# Variants of a nanobody against a SelB winged helix protein

The target was the bacterial translation elongation factor SelB winged helix type 3 domain-containing protein.

Target sequence: MRIDEVLQRIQGEYVEMPGLRLTAAQAQRLWGFERDVCNALLGALVDAKFLAQTRDGAFIRLDGARPTRSAVVKHGQNLAAA

Starting nanobody, numbered sequentially along the chain: EVQLLESGGGEVQPGGSLRLSCAASGFTDSSHIMSWYRQAPGKQREWVSVIFGSGTTLYAESVKGRFTISRDNAKNTLYLQMSSLRAEDTAVYYCAKLGLGGGGIYRQYWGQGTLVTVKP

Predicted structure:
Amino acid sequence: MRIDEVLQRIQGEYVEMPGLRLTAAQAQRLWGFERDVCNALLGALVDAKFLAQTRDGAFIRLDGARPTRSAVVKHGQNLAAA
Amino acid sequence: EVQLLESGGGEVQPGGSLRLSCAASGFTDSSHIMSWYRQAPGKQREWVSVIFGSGTTLYAESVKGRFTISRDNAKNTLYLQMSSLRAEDTAVYYCAKLGLGGGGIYRQYWGQGTLVTVKP
Repeated sequence: MRIDEVLQRIQGEYVEMPGLRLTAAQAQRLWGFERDVCNALLGALVDAKFLAQTRDGAFIRLDGARPTRSAVVKHGQNLAAA
Repeated sequence: EVQLLESGGGEVQPGGSLRLSCAASGFTDSSHIMSWYRQAPGKQREWVSVIFGSGTTLYAESVKGRFTISRDNAKNTLYLQMSSLRAEDTAVYYCAKLGLGGGGIYRQYWGQGTLVTVKP
């Protein structure tokens, strides 16, 4: 599993669906990774200020957490399709 | 300037062990994701293992139970303990670090690699 590609795909999902909210359990069902791996991936995006975690444990895109440079578009094939 | 410097490669007999090290410098954030990759001659580079900022680890199925990834945050050093080495483990091993910037922009940094040869 290439982590950079996985994170690109996750970011792309949130960009394509701006209201997306997932718990780690929902992410596990959607992507098939173990729960702790899903938490680590989503947590990395919280640390990067792309996502925030809600009180009920869901991960949502931060307001203003937009790709600010073309670099995200270059790395996120889903972003180019959208 | 960010740098990743691998060491610890060499020749080893089947069933043997090696520990690879990767010294990271110039990074300001210890929450970055660090990985090991490898590339055998004539093959595409493949993922071996990852350690997340949380300490969660994950391994490729082919190395699970034989390799252990770890990190010393005080030294900014990533390790790969390899045991029960096999001929198919022969490859150049690369340290990689995924740096995440504001807004989710990321960059993948690579070391130059260290050669591991498992000889019959």

All structures and binding effects described here were computed, and would need experiments to confirm them.

## I33L/S54L

With I33L in CDR1 and S54L in CDR2, the variant was predicted to bind worse than its parent, the starting nanobody. I33 had grazed target I3, L7 and A44, and S54 had grazed target A40. The variant could not be placed reliably on the target, leaving the cause unclear.

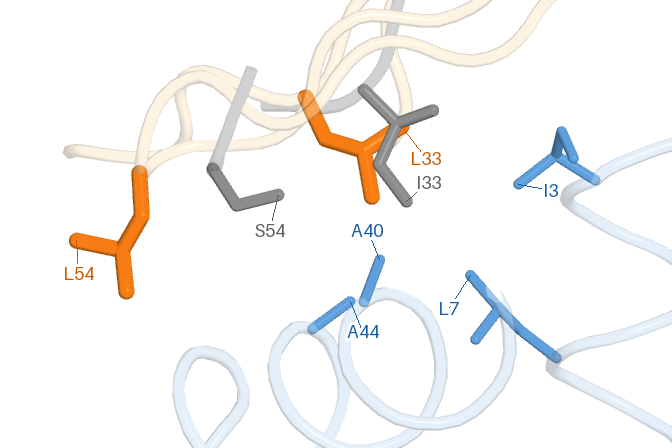
I33L/S54L near target I3, L7, A40 and A44, with old side chains gray, new ones orange and target residues blue. Only one of the repeated predictions is pictured each time, with dashes for its possible hydrogen bonds; only those that persist from model to model count as bonds in the text.

## Y106H/R107G

Predicted binding was stronger with Y106H/R107G in CDR3, and this variant became the parent. The nanobody shifted, and position 106 exchanged faint contacts with target Q8 and Q11 for one with A71. Neither residue at 107 held a lasting contact, so these contacts did not explain the gain.

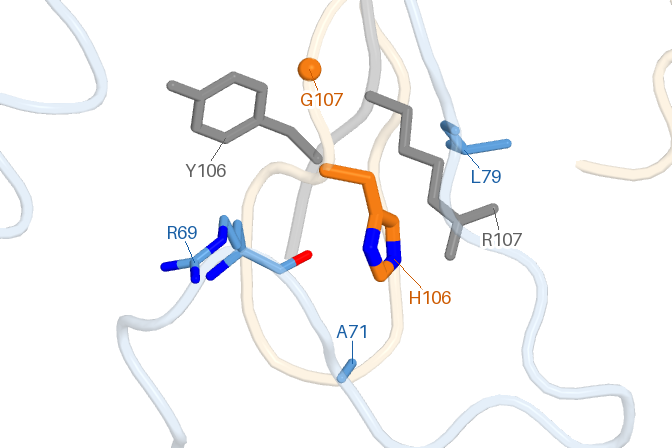
Y106H/R107G near target R69, A71 and L79, with the old binder overlaid on the new pose.

## G101M/G103F

The CDR3 pair G101M/G103F weakened predicted binding. M101 lost glycine's light contact with target A48, while position 103 traded its backbone hydrogen bond to A48 for one to target Q11. In the shifted pose, binder G104 also lost its bond to A48, suggesting that the added bulk had displaced the loop.

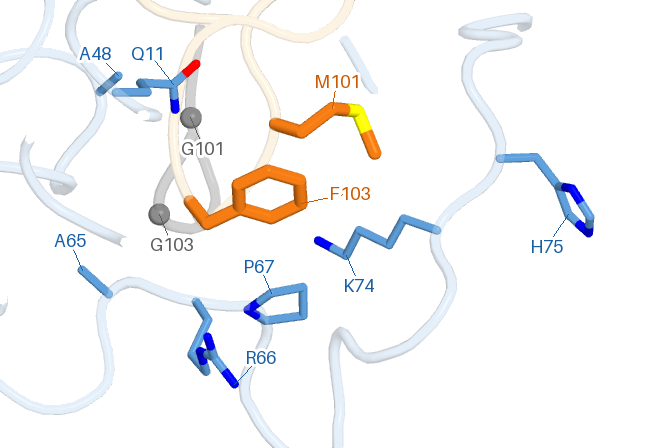
G101M/G103F with target Q11, A48 and nearby residues.

## G103Y

On its own, G103Y was predicted to bind worse than the parent. The tyrosine lay against target A65 and R66, but binder positions 103 and 104 both lost their backbone hydrogen bonds to target A48. The new packing apparently did not repay that loss.

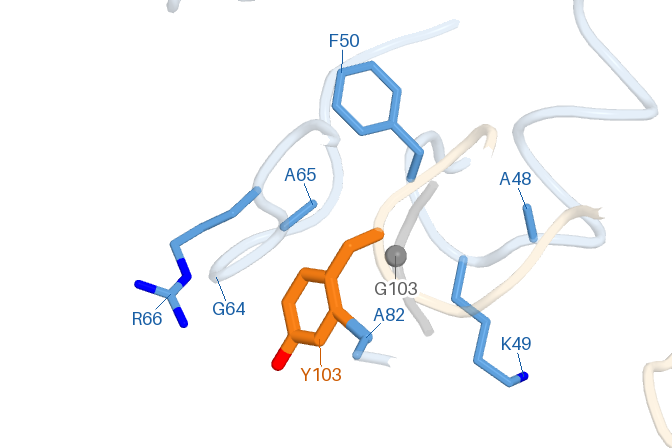
G103Y with target A48, F50, A65 and R66.

## Y109F

Y109F, which removed a hydroxyl near the end of CDR3, left predicted binding about the same and was not kept. The phenylalanine rested on target H75, where tyrosine had made no stable contact. An added contact thus need not bring a predicted benefit.

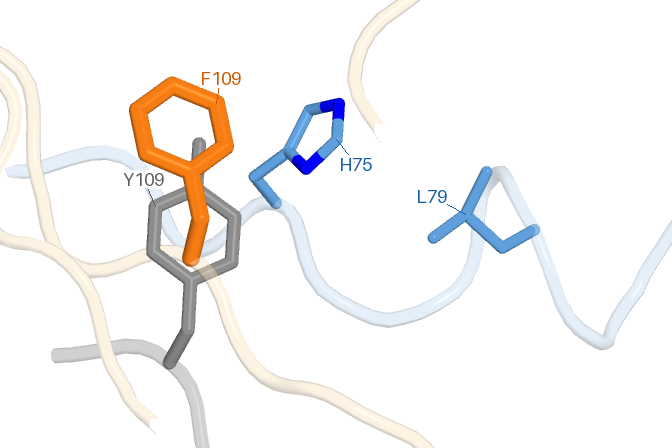
Y109F beside target H75 and L79.

## G103I/I105H

Predicted binding fell with G103I/I105H in CDR3. Binder I105 had packed against target L7, Q11 and L45, a largely nonpolar helical surface suited to isoleucine. Neither new residue engaged the target, the pose moved, and both backbone bonds to target A48 disappeared. Either edit could have been responsible.

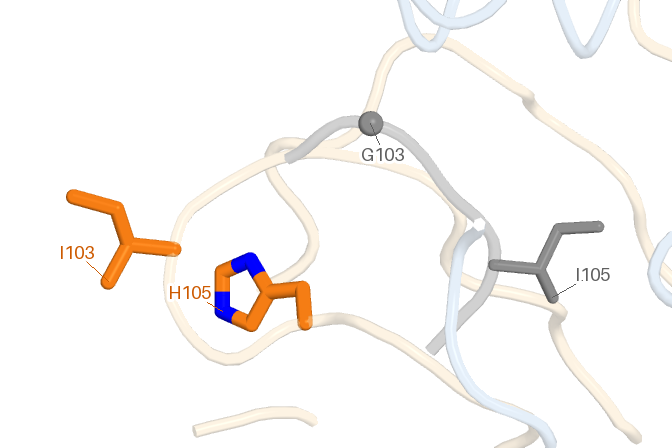
G103I/I105H, with the old binder overlaid on the new pose.

## G101V

The single CDR3 edit G101V gave weaker predicted binding. Glycine had brushed target A48, whereas valine found no steady partner. As the nanobody moved, its W47 lost a hydrogen bond to the target M1 backbone and its L100 left target A44. The branched side chain may have altered the loop's shape.

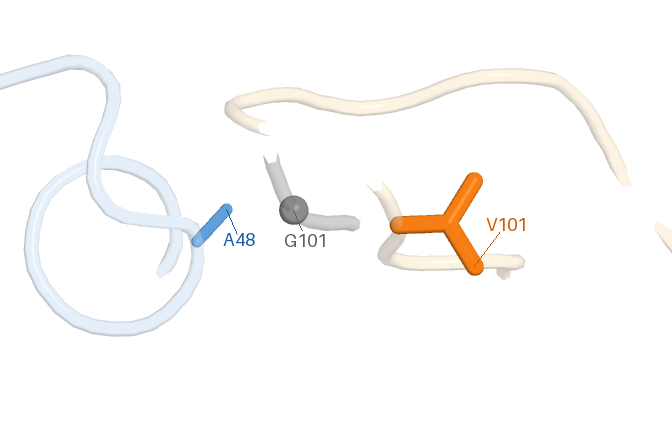
G101V beside target A48.

## G103N

The G103N variant was predicted to bind about as well as the parent, which was retained. Asparagine lightly touched target Q11, F50 and R61. Binder positions 103 and 104 lost their backbone bonds to target A48, but G102 formed one instead. That replacement may explain why asparagine was tolerated where tyrosine was not.

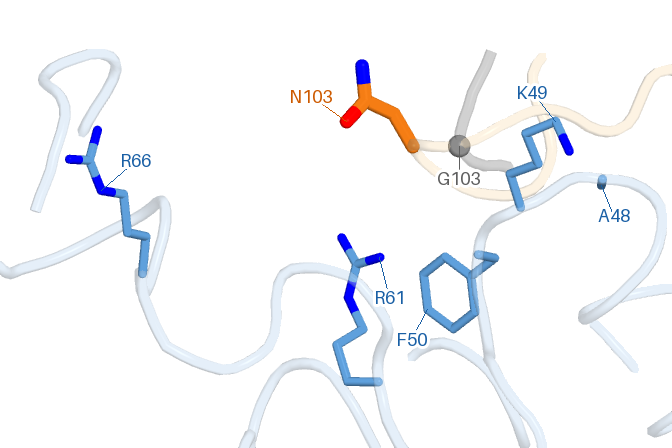
G103N with target A48, F50 and R61.

## T56M/H106Y

Combining T56M in CDR2 with H106Y in CDR3 made predicted binding weaker. Methionine covered the same target residues as threonine, D36 and V37, and tyrosine skimmed target T68 and S70 as well as A71. Binder I105 even gained a backbone hydrogen bond to target Q11, so the contacts offered no clear explanation.

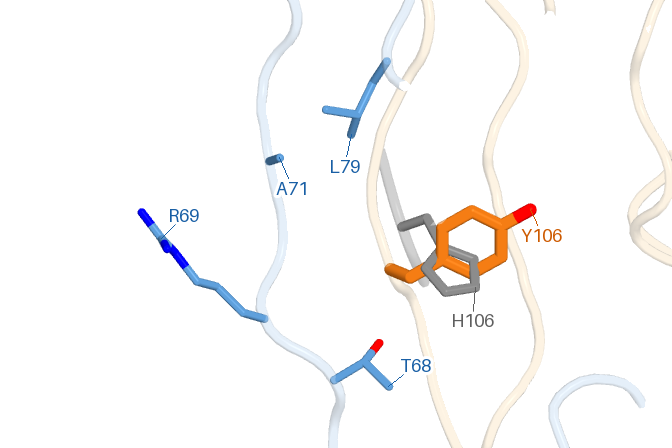
H106Y near target T68, R69 and A71.

## T56S/G101T

T56S/G101T made little difference to predicted binding and was not carried forward. The smaller serine gave up packing on target D36 and V37, while T101 kept a marginal contact with target A48. The nanobody resettled, bringing its framework residues Y37 and W47 onto target I3, which perhaps offset the losses. Position 101 could therefore accept a branched residue in this setting.

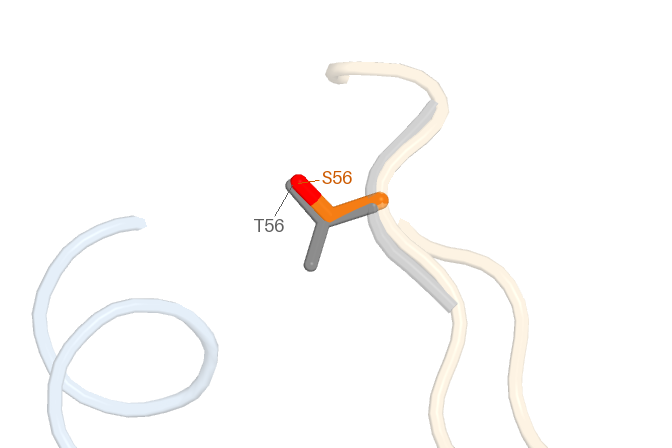
T56S, with the old binder overlaid on the new pose.

## F52M/L58Y

The CDR2 variant F52M/L58Y was predicted to bind far worse. In the parent, F52 sat against target I3, A40 and L41, and L58 against target M1 and V37. No dependable pose emerged for the variant. This hydrophobic patch may suit a rigid ring and a compact leucine better than flexible methionine and bulky tyrosine, although the edits were not separated.

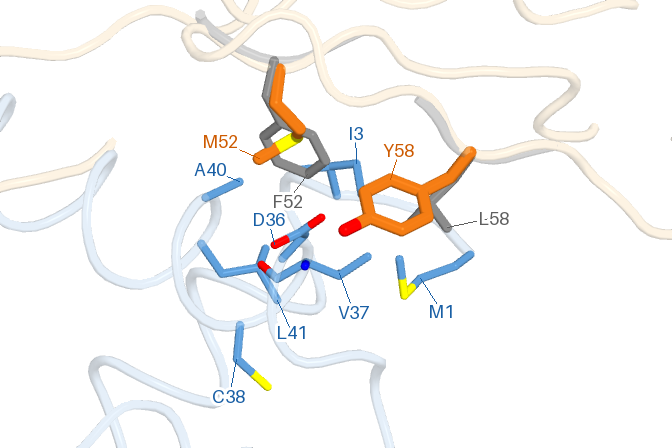
F52M/L58Y overlaid on the parent's pose, with target M1, I3, V37, A40 and L41.

## G104L/H106G

Weaker predicted binding followed G104L/H106G in CDR3. Leucine forfeited the backbone bond from position 104 to target A48 without finding a surface to cover, and G106 only grazed target D4 and Q8. The accompanying shift also cost binder W47 its hydrogen bond to target M1, and binder L58 its packing there.

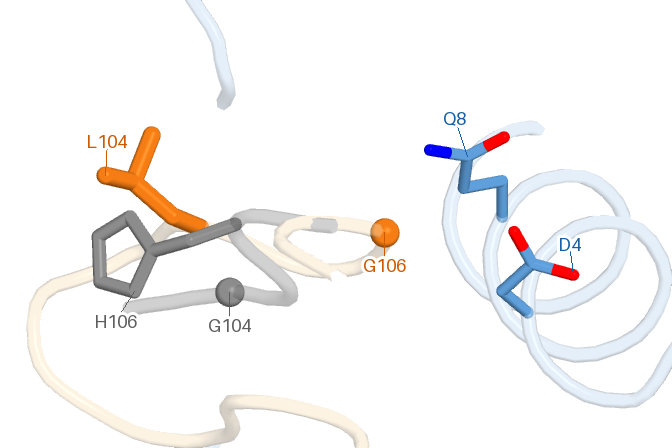
G104L/H106G near target D4 and Q8, with the old binder overlaid on the new pose.

## G104F

G104F was predicted to bind better, and the variant became the parent. It too gave up the backbone bond to target A48, but its ring settled against target V15, F50 and R66. An aromatic side chain plausibly suited this patch of nonpolar groups flanked by arginine.

The pose also changed. Binder Y37 gained a hydrogen bond to the target I3 backbone, W47 packed on I3, and F52 moved from I3 to target A44. Similar changes had accompanied T56S/G101T without benefit, which pointed to the ring's own contacts as the likelier source of the gain.

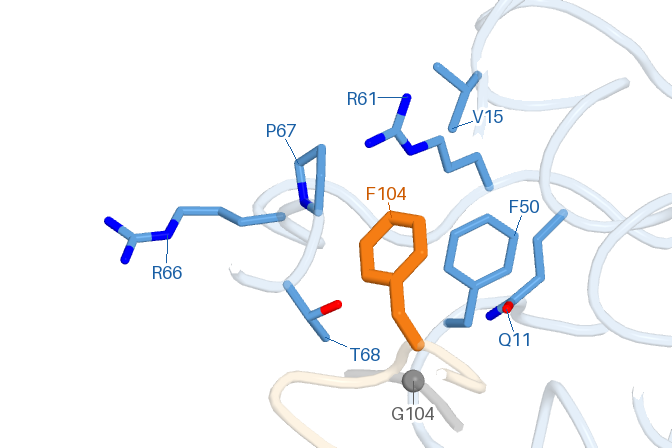
G104F with target Q11, V15, F50 and R66.

## L98I/H106Y

The CDR3 edits L98I/H106Y strengthened predicted binding, and both passed into the new parent. Isoleucine met target I3 and D4 just as leucine had, and tyrosine, like histidine, only brushed target Q8. A subtler change in fit was possible, but the contacts did not account for the result or single out either edit.

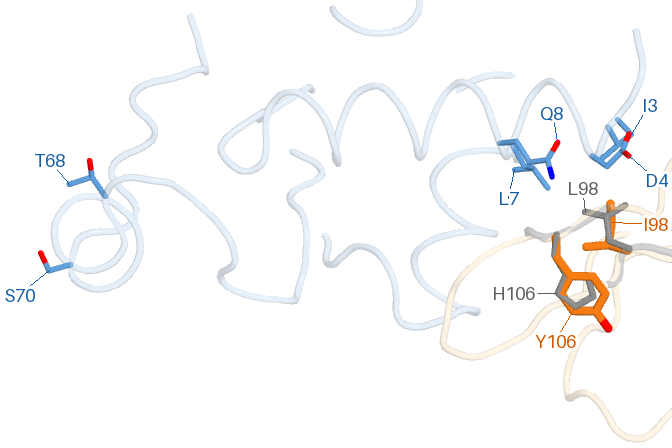
L98I/H106Y with target I3, D4, L7 and Q8.

## F104G

The reversal F104G was predicted to bind worse, so phenylalanine stayed. Glycine recovered the backbone bond to target A48 but surrendered the packing on target V15 and F50, and binder G103 lost its bond to target Q11. The comparison again suggested that the arrangement with the ring was worth more than the one bonded to A48.

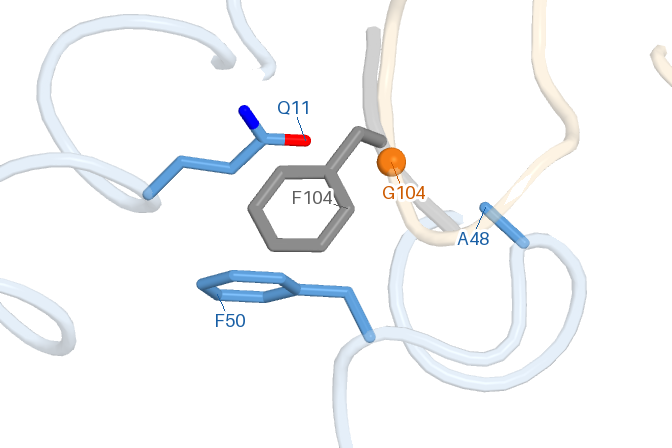
F104G near target Q11, A48 and F50, with the old binder overlaid on the new pose.

## I105P/G107R

Predicted binding was far weaker with I105P/G107R in CDR3. Binder I105 had lain against target D4, L7 and Q8, with backbone hydrogen bonds to Q8 and Q11; proline kept only a slight touch on Q8. Position 107 exchanged weak contacts with target D4 and Q8 for others with A80 and A81, and binder F104 slipped off target V15. Proline lacks an amide hydrogen and restricts the backbone, so it may have disrupted the loop's fit, though arginine could also have contributed.

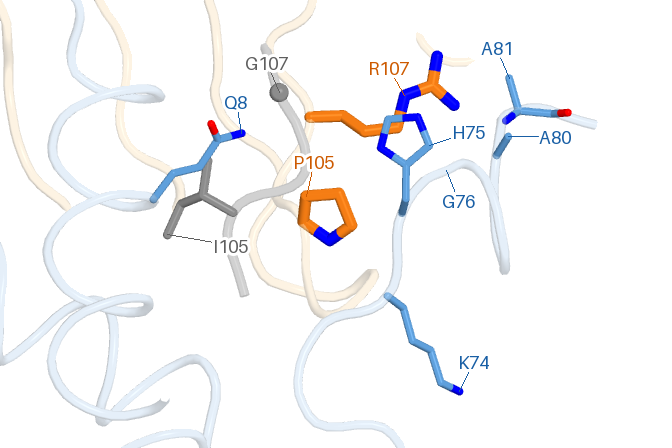
I105P/G107R near target Q8, A80 and A81, with the old binder overlaid on the new pose.

## L98I/G104F/R107G

The best design carried L98I/G104F/R107G, position 106 having returned to its original tyrosine. It was predicted to bind far better than the starting nanobody, and its interface was modelled with confidence.

Final sequence: EVQLLESGGGEVQPGGSLRLSCAASGFTDSSHIMSWYRQAPGKQREWVSVIFGSGTTLYAESVKGRFTISRDNAKNTLYLQMSSLRAEDTAVYYCAKIGLGGGFIYGQYWGQGTLVTVKP

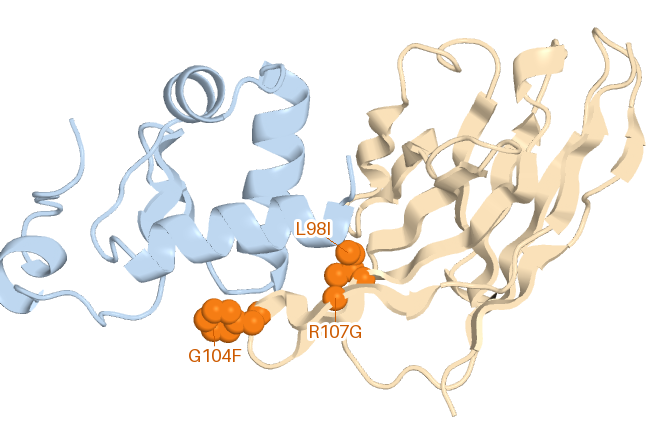
The final complex, with the target pale blue, the binder pale orange and side chains that differ from the start as orange spheres.

The predictions favored a binder with an aromatic ring at 104 against target V15 and F50, and isoleucine at 105 along target D4, L7 and Q8. Hydrogen bonds accompanied this packing, from the binder's 103 and 105 backbones to target Q11, from 105 to target Q8, and from Q108 to target D4.

Elsewhere they favored mostly hydrophobic side chains. Binder Y37, W47, V50 and I98 gathered around the target's first residues, especially I3, while F52, L58 and L100 covered the helical face bearing target V37, A40, A44 and A48. Glycine at binder position 107 belonged to the favored set, though it was never tested alone.

The predictions argued against valine at 101, large hydrophobic or aromatic residues at 103 and removal of the ring at 104, and most strongly against the pairs F52M/L58Y and I105P/G107R.